# A nanobody interface on a carboxymuconolactone decarboxylase-like protein

The surface covered by this nanobody consists of a helical face near the target's N-terminus and a neighbouring loop. The target is a carboxymuconolactone decarboxylase-like domain-containing protein from Agaricomycetes. All structures and binding outcomes described here are computed estimates, and none has been measured.

Target sequence: MPNSSSNEAAHKELYDAGIVMRRKVMGDAYVDNQLKQGVSDFMKPMQDLATEAAWGTIWTRPGLELKQRSLIVIALLASQGKEAELAGHIRGAVNNGATEIEIRETLLQTATYSGMPTGMVSFRVGDATIKKLKEEGKLP

Starting nanobody: QLQLVESGGGLVQAGGSMRLSCAASGSVDVYIEGWHRQAPGKQRELVAAILGDSTYYDDSVKGRFTISRDNTKNTVYLQMNSLKVEDTAVYYCARLATTEDKPYYWGQGTQVTVSS

Predicted complex (target, then binder):
Amino acid sequence: MPNSSSNEAAHKELYDAGIVMRRKVMGDAYVDNQLKQGVSDFMKPMQDLATEAAWGTIWTRPGLELKQRSLIVIALLASQGKEAELAGHIRGAVNNGATEIEIRETLLQTATYSGMPTGMVSFRVGDATIKKLKEEGKLP
Amino acid sequence: QLQLVESGGGLVQAGGSMRLSCAASGSVDVYIEGWHRQAPGKQRELVAAILGDSTYYDDSVKGRFTISRDNTKNTVYLQMNSLKVEDTAVYYCARLATTEDKPYYWGQGTQVTVSS
Repeated sequence: MPNSSSNEAAHKELYDAGIVMRRKVMGDAYVDNQLKQGVSDFMKPMQDLATEAAWGTIWTRPGLELKQRSLIVIALLASQGKEAELAGHIRGAVNNGATEIEIRETLLQTATYSGMPTGMVSFRVGDATIKKLKEEGKLP
Repeated sequence: QLQLVESGGGLVQAGGSMRLSCAASGSVDVYIEGWHRQAPGKQRELVAAILGDSTYYDDSVKGRFTISRDNTKNTVYLQMNSLKVEDTAVYYCARLATTEDKPYYWGQGTQVTVSS
């Protein structure tokens, strides 16, 4: 029987780094809310992959600042029309020091390459999220 | 290459306090620095971590343990208060290097034993 214990240890290391990074970027409140919703047996492999590969492996790499990584993710989510995820990552970008202006310019840049209806949807999400962040005192 | 040296472990009675230290020698850019522990027969688990100004704590140690960093000494500390028998484990410091082939550098571990 093949022994997978060393592979399990490697996955655990990536997962642990991923948990720390996810909380750093997305904020404790966001992560706590996600954990309250629970993770089904069906969802668990995908959540583990996201934690290990994205948060543990890619977000931990040098060469881009956390803010830069957040703005790239905002552009991708906006272009794909992923509204809930976009709102979450706009909050994460602010946690990483992005300004309202940087977020607005990122959405404008994305709109010119993804189409005007996509751009409009992304701006409505951005406008709503920015307003909430100002009400919370996280943006001026 | 980065070498990590833990110190400060030992025997302590329940309710007591102990501070672990992890000094690094060598030069590697790091993102995440932390403490893991492994009790007999259990998997190694993350206890506390520090990334810039942000800290993480496992729920079992929140309010009792504090991680901190002294950049001038390239040293990370774990202050452990209100110790419980359940805290008995080998404690390892770890640092995630951003520019190396391997994701983590590990210390050799220091035993913490909490007696009732």

Residues are numbered sequentially along each chain, not by an antibody scheme. Each step makes its substitutions in the template, the best design up to that point, and is compared with it.

## The aromatic residues of CDR3 and CDR1

The first step changes tyrosine 104 to arginine, which lowers predicted binding. In the starting design, this CDR3 ring lies against target Glu13 and Ala17, whereas the variant cannot be placed reliably on the target. Arginine could in principle pair with the glutamate, but a flat, largely nonpolar ring seems to suit the site better.

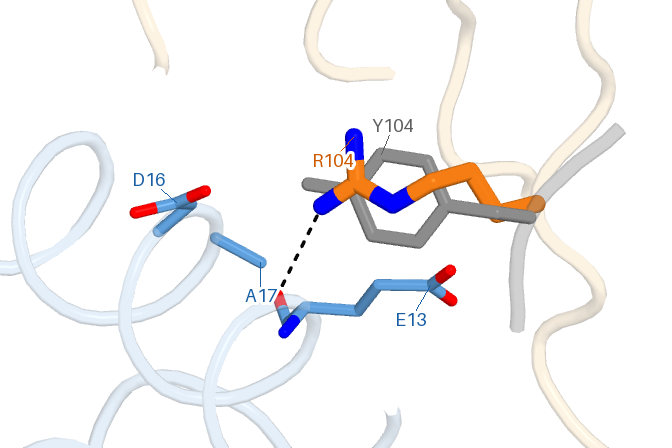
Tyrosine 104 (gray) to arginine (orange), with target Glu13, Asp16 and Ala17 in blue. These views use one predicted model apiece and draw its polar contacts as dashes; a bond that most other predictions lack is treated as absent in the text.

Upon substitution of tyrosine 31 to aspartate, the complex is predicted to form far less readily. In CDR1, Tyr31 rests on target Thr60, Arg61 and Pro62 and hydrogen-bonds to the Arg61 backbone. With aspartate, no dependable binding mode emerges, perhaps because a short, charged side chain covers little of this loop and is costly to remove from water.

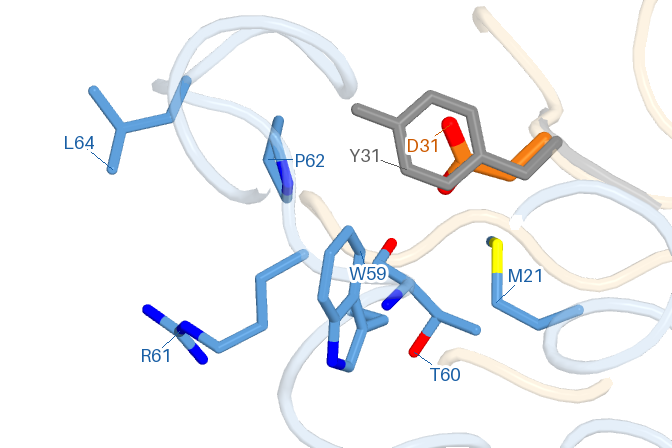
Tyrosine 31 to aspartate, overlaid on the template's pose near target Thr60, Arg61 and Pro62.

## The centre of the helical face

For the isoleucine 32 to tyrosine variant, modelled engagement with the target fades sharply. Ile32, also in CDR1, covers the small hydrophobic patch made by target Ala17 and Val20. The variant's placement is uncertain, so a poor fit of the larger ring is only an inference.

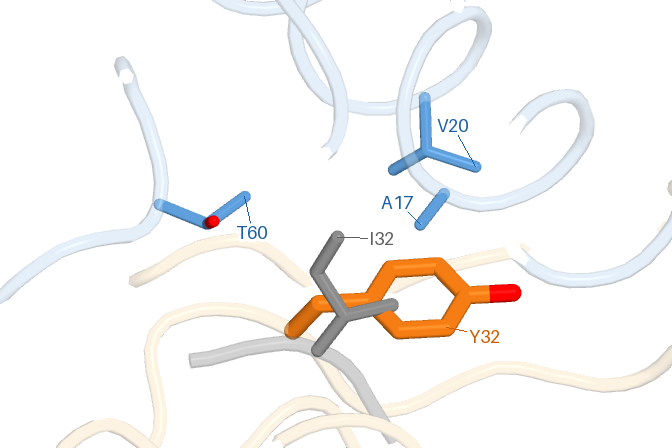
Isoleucine 32 to tyrosine, with target Ala17, Val20 and Thr60.

In CDR2, changing alanine 49 to tryptophan greatly lowers predicted binding. The alanine methyl group sits directly against target Val20, and the variant yields no convincing complex. An indole ring probably needs much more room than this close approach allows.

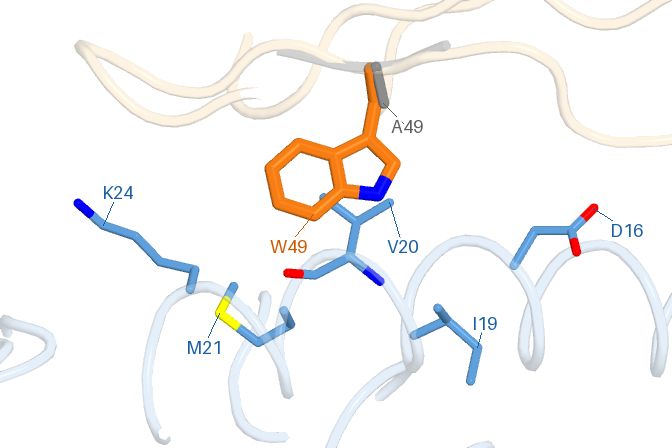
Alanine 49 to tryptophan, overlaid on the template's pose near target Asp16, Ile19 and Val20.

Upon substitution of leucine 51 to arginine, the complex is expected to form much less readily. Leu51 of CDR2 contacts target Met21 and Lys24, while the arginine variant has no well-defined position on the target. A plausible cause is the replacement of nonpolar packing by a positive charge beside the lysine.

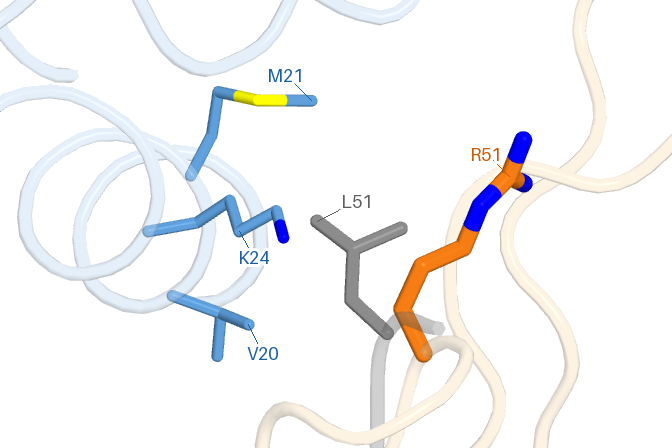
Leucine 51 to arginine, overlaid on the template's pose near target Val20, Met21 and Lys24.

## The target loop and the edges of the site

The tyrosine 31 to phenylalanine variant is predicted to engage the target more strongly, and it becomes the template. Without its hydroxyl, the ring gives up the hydrogen bond and the contacts with target Arg61 and Pro62, and lies against Met21 and Thr60. This position appears to gain more from hydrophobic packing than from the polar bond.

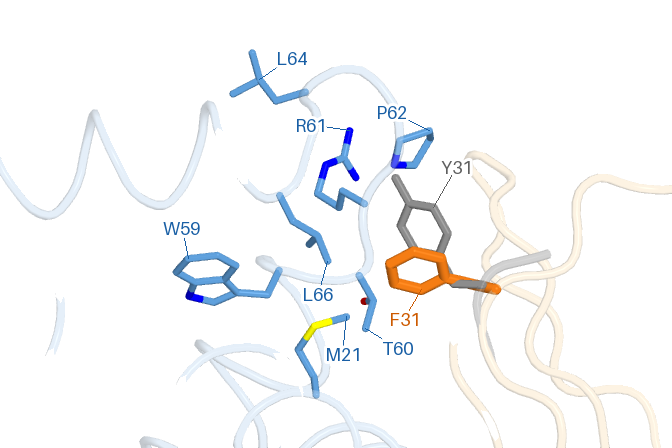
Tyrosine 31 to phenylalanine, with target Met21, Thr60, Arg61 and Pro62.

The next step combines glycine 52 to aspartate with threonine 98 to asparagine, and the pair raises predicted binding. In CDR2, Gly52 has no consistent partner, whereas Asp52 grazes the oppositely charged target Lys24. In CDR3, Thr98 only brushes target Pro62, and Asn98 lightly touches Thr60 as well. These faint contacts explain little, and neither substitution can be credited alone. Both pass into the template.

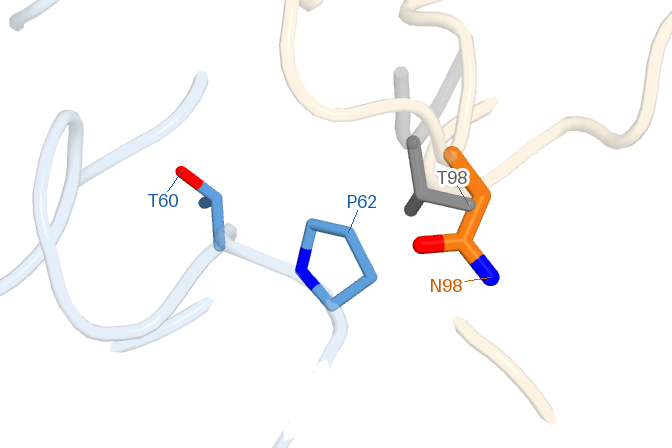
Threonine 98 to asparagine, with target Thr60 and Pro62.

## Contacts along the helix and loop

Upon substitution of tyrosine 104 to phenylalanine, the modelled complex forms about as readily, so the template keeps tyrosine. Tyr104 now lies against target Glu13, and phenylalanine reaches both Glu13 and Ala17. Taken with the arginine variant, this suggests that the ring matters more than its hydroxyl.

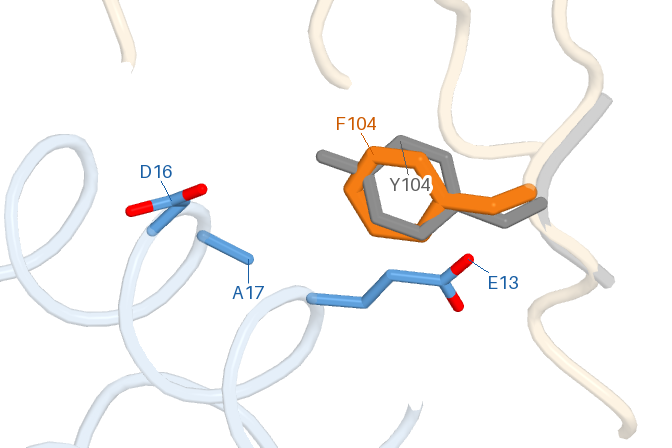
Tyrosine 104 to phenylalanine, with target Glu13, Asp16 and Ala17.

The leucine 51 to isoleucine variant's predicted engagement remains steady, and leucine is retained. Either isomer covers target Val20, Met21 and Lys24, and in the variant the binder's Asp52 also settles against Lys24. The site seems tolerant of different branching in an aliphatic side chain of this size.

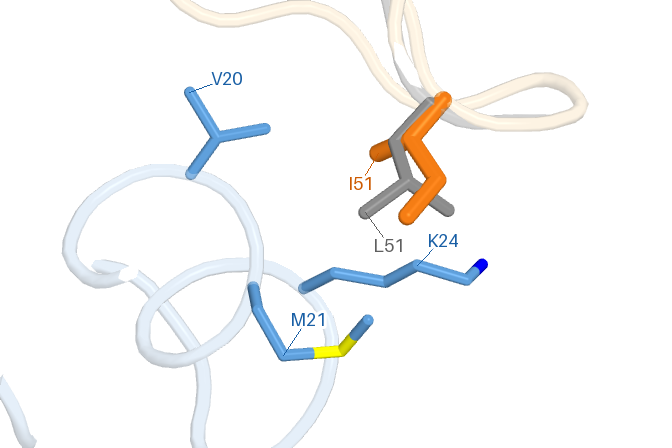
Leucine 51 to isoleucine, with target Val20, Met21 and Lys24.

In CDR3, changing glutamate 100 to proline keeps computed binding level, leaving the template unchanged. Glu100 has little close contact with target Arg61 and Pro62, although its charge can pair with the arginine. Proline rests on Pro62 and hydrogen-bonds to Arg61 through its own backbone. Meanwhile, binder Tyr56 loses contact with target Ile19, so gains and losses may cancel.

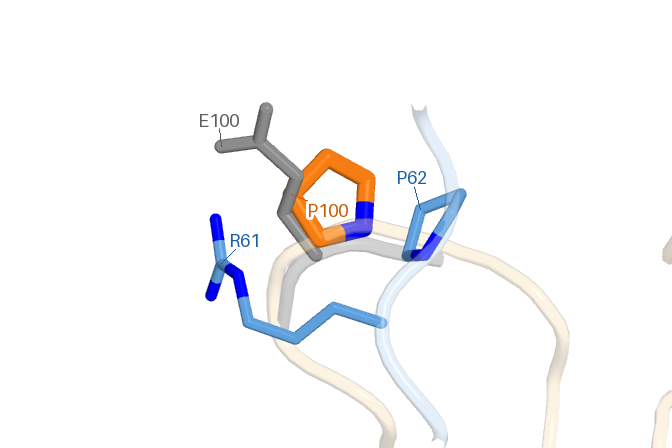
Glutamate 100 to proline, with target Arg61 and Pro62.

## The nonpolar surface around target Val20 and Met21

Upon substitution of alanine 49 to valine, the complex is predicted to form far less readily. Alanine fits against target Val20, but valine, like tryptophan, leaves the nanobody without a reliable placement. That so modest an enlargement costs so much points to a tight steric limit.

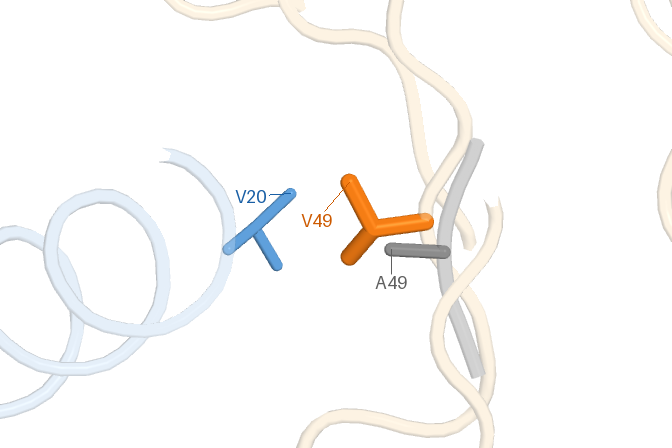
Alanine 49 to valine, with target Val20.

For the phenylalanine 31 to leucine variant, predicted engagement intensifies, and leucine enters the template. Phenylalanine contacts target Met21 and Thr60, whereas leucine keeps only Thr60, so the contacts do not explain the gain. A smaller, more flexible hydrophobic group may simply be easier to accommodate.

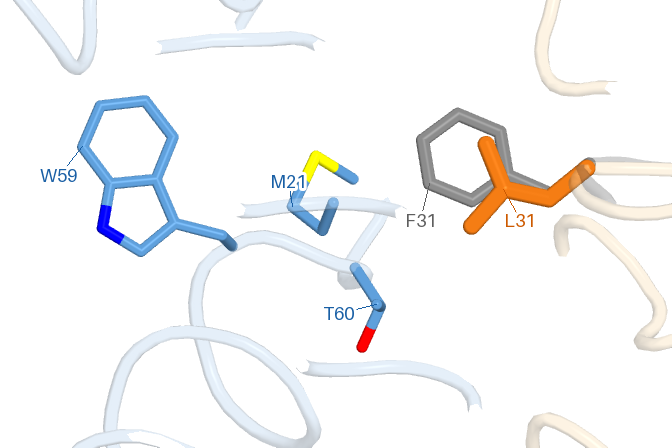
Phenylalanine 31 to leucine, with target Met21, Trp59 and Thr60.

At the adjacent position, isoleucine 32 to leucine keeps predicted binding steady and is not carried forward. Both side chains lie on target Ala17 and Val20, presumably offering the patch much the same nonpolar surface.

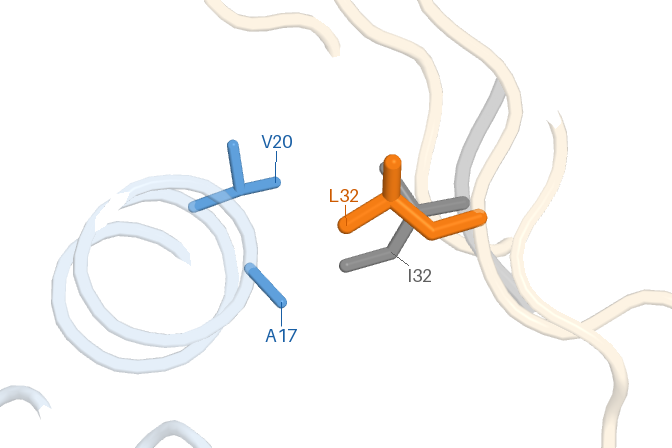
Isoleucine 32 to leucine, with target Ala17 and Val20.

Upon substitution of leucine 51 to tyrosine, the modelled complex forms less readily. Tyrosine keeps target Val20 and Lys24, leaves Met21, and extends to Arg23 and Asp28, hydrogen-bonding to the latter. Across the interface, binder Glu100 loses its salt bridge to target Arg61, and binder Lys102 its hydrogen bond to target Thr60. The ring may therefore win local contacts at the price of shifting CDR3.

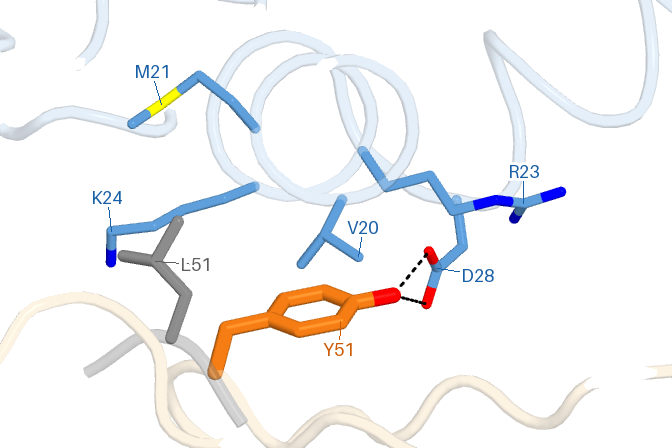
Leucine 51 to tyrosine, with target Val20, Met21, Arg23, Lys24 and Asp28.

## Across the site from target Pro62 to Lys24

The threonine 99 to tryptophan variant's engagement is expected to fade. At this CDR3 position, either residue merely skims target Pro62. The added bulk finds no new partner, and the contacts give no clear reason for the decline.

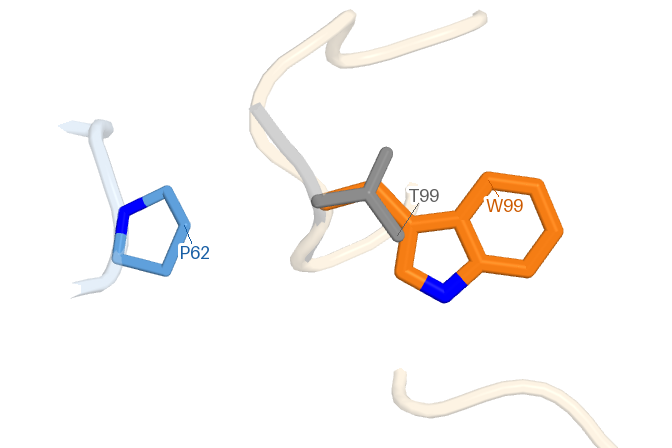
Threonine 99 to tryptophan, with target Pro62.

Repeated in the current template, isoleucine 32 to tyrosine again lowers predicted binding, though less severely. This time the ring can be placed, and it keeps target Ala17 but loses Val20. A new hydrogen bond from binder Tyr104 to the backbone of target Glu13 apparently does not compensate.

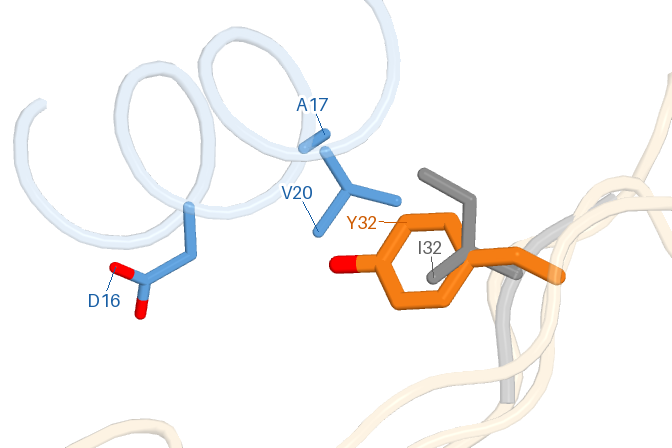
Isoleucine 32 to tyrosine, with target Asp16, Ala17 and Val20.

Upon substitution of isoleucine 32 to threonine, the complex is predicted to form less readily. Threonine shares isoleucine's branching but is shorter and polar, and it loses target Ala17 while scarcely reaching Val20. Together, the variants at this position suggest that both target residues need nonpolar cover.

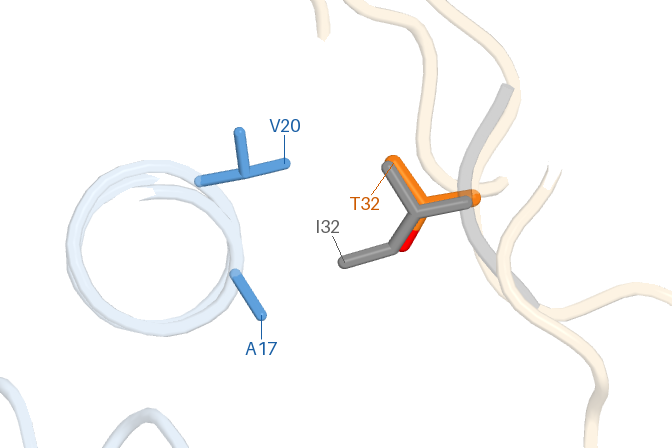
Isoleucine 32 to threonine, with target Ala17 and Val20.

With aspartate 52 to lysine and aspartate 53 to glycine together, modelled engagement remains steady, and the template stands. Glycine removes the salt bridge between binder Asp53 and target Lys24. Where Asp52 only grazes that lysine, however, Lys52 lies against it and target Leu66, and bonds to Lys24 through its own backbone. Binder Ser54 also gains a hydrogen bond to Lys24, so one polar arrangement seems to replace another.

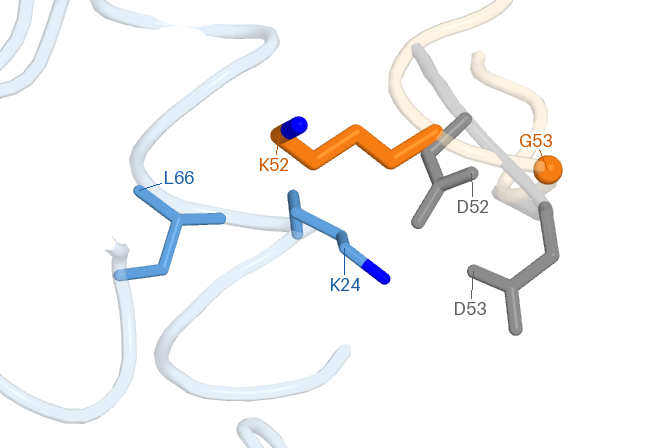
Aspartate 52 to lysine and aspartate 53 to glycine, with target Lys24 and Leu66.

## The interface as a whole

The best design differs from the start by tyrosine 31 to leucine, glycine 52 to aspartate and threonine 98 to asparagine. Its predicted binding is far better, and its interface is modelled with confidence.

Final nanobody: QLQLVESGGGLVQAGGSMRLSCAASGSVDVLIEGWHRQAPGKQRELVAAILDDSTYYDDSVKGRFTISRDNTKNTVYLQMNSLKVEDTAVYYCARLANTEDKPYYWGQGTQVTVSS

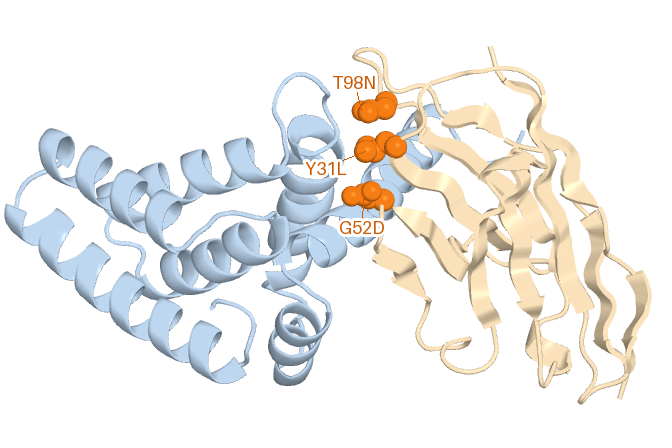
The final complex, with the target in pale blue, the nanobody in pale orange and the side chains that differ from the start as orange spheres.

The predictions favor a closely fitted nonpolar centre over target Ala17, Val20 and Met21. On the binder, this means alanine at 49 and isoleucine or leucine at 32 and 51, flanked by an aromatic ring at 104. At 31, facing target Thr60, they favor a hydrophobic residue, with leucine the best of those tried.

Around this centre, binder His36 and Leu46 meet target Asp16, binder Trp106 bonds to target Glu13, and binder Tyr56 covers target Ile19, Val20 and Arg23, although no step tests these positions. Polar links join binder Asp53, Glu100 and Lys102 to target Lys24, Arg61 and Thr60, respectively, and the acidic residues appear replaceable when other contacts compensate. The predictions argue against enlarging binder position 49, placing tyrosine at 32 or 51 or tryptophan at 99, and exchanging nonpolar packing for charged or small polar side chains at 31, 32, 51 and 104.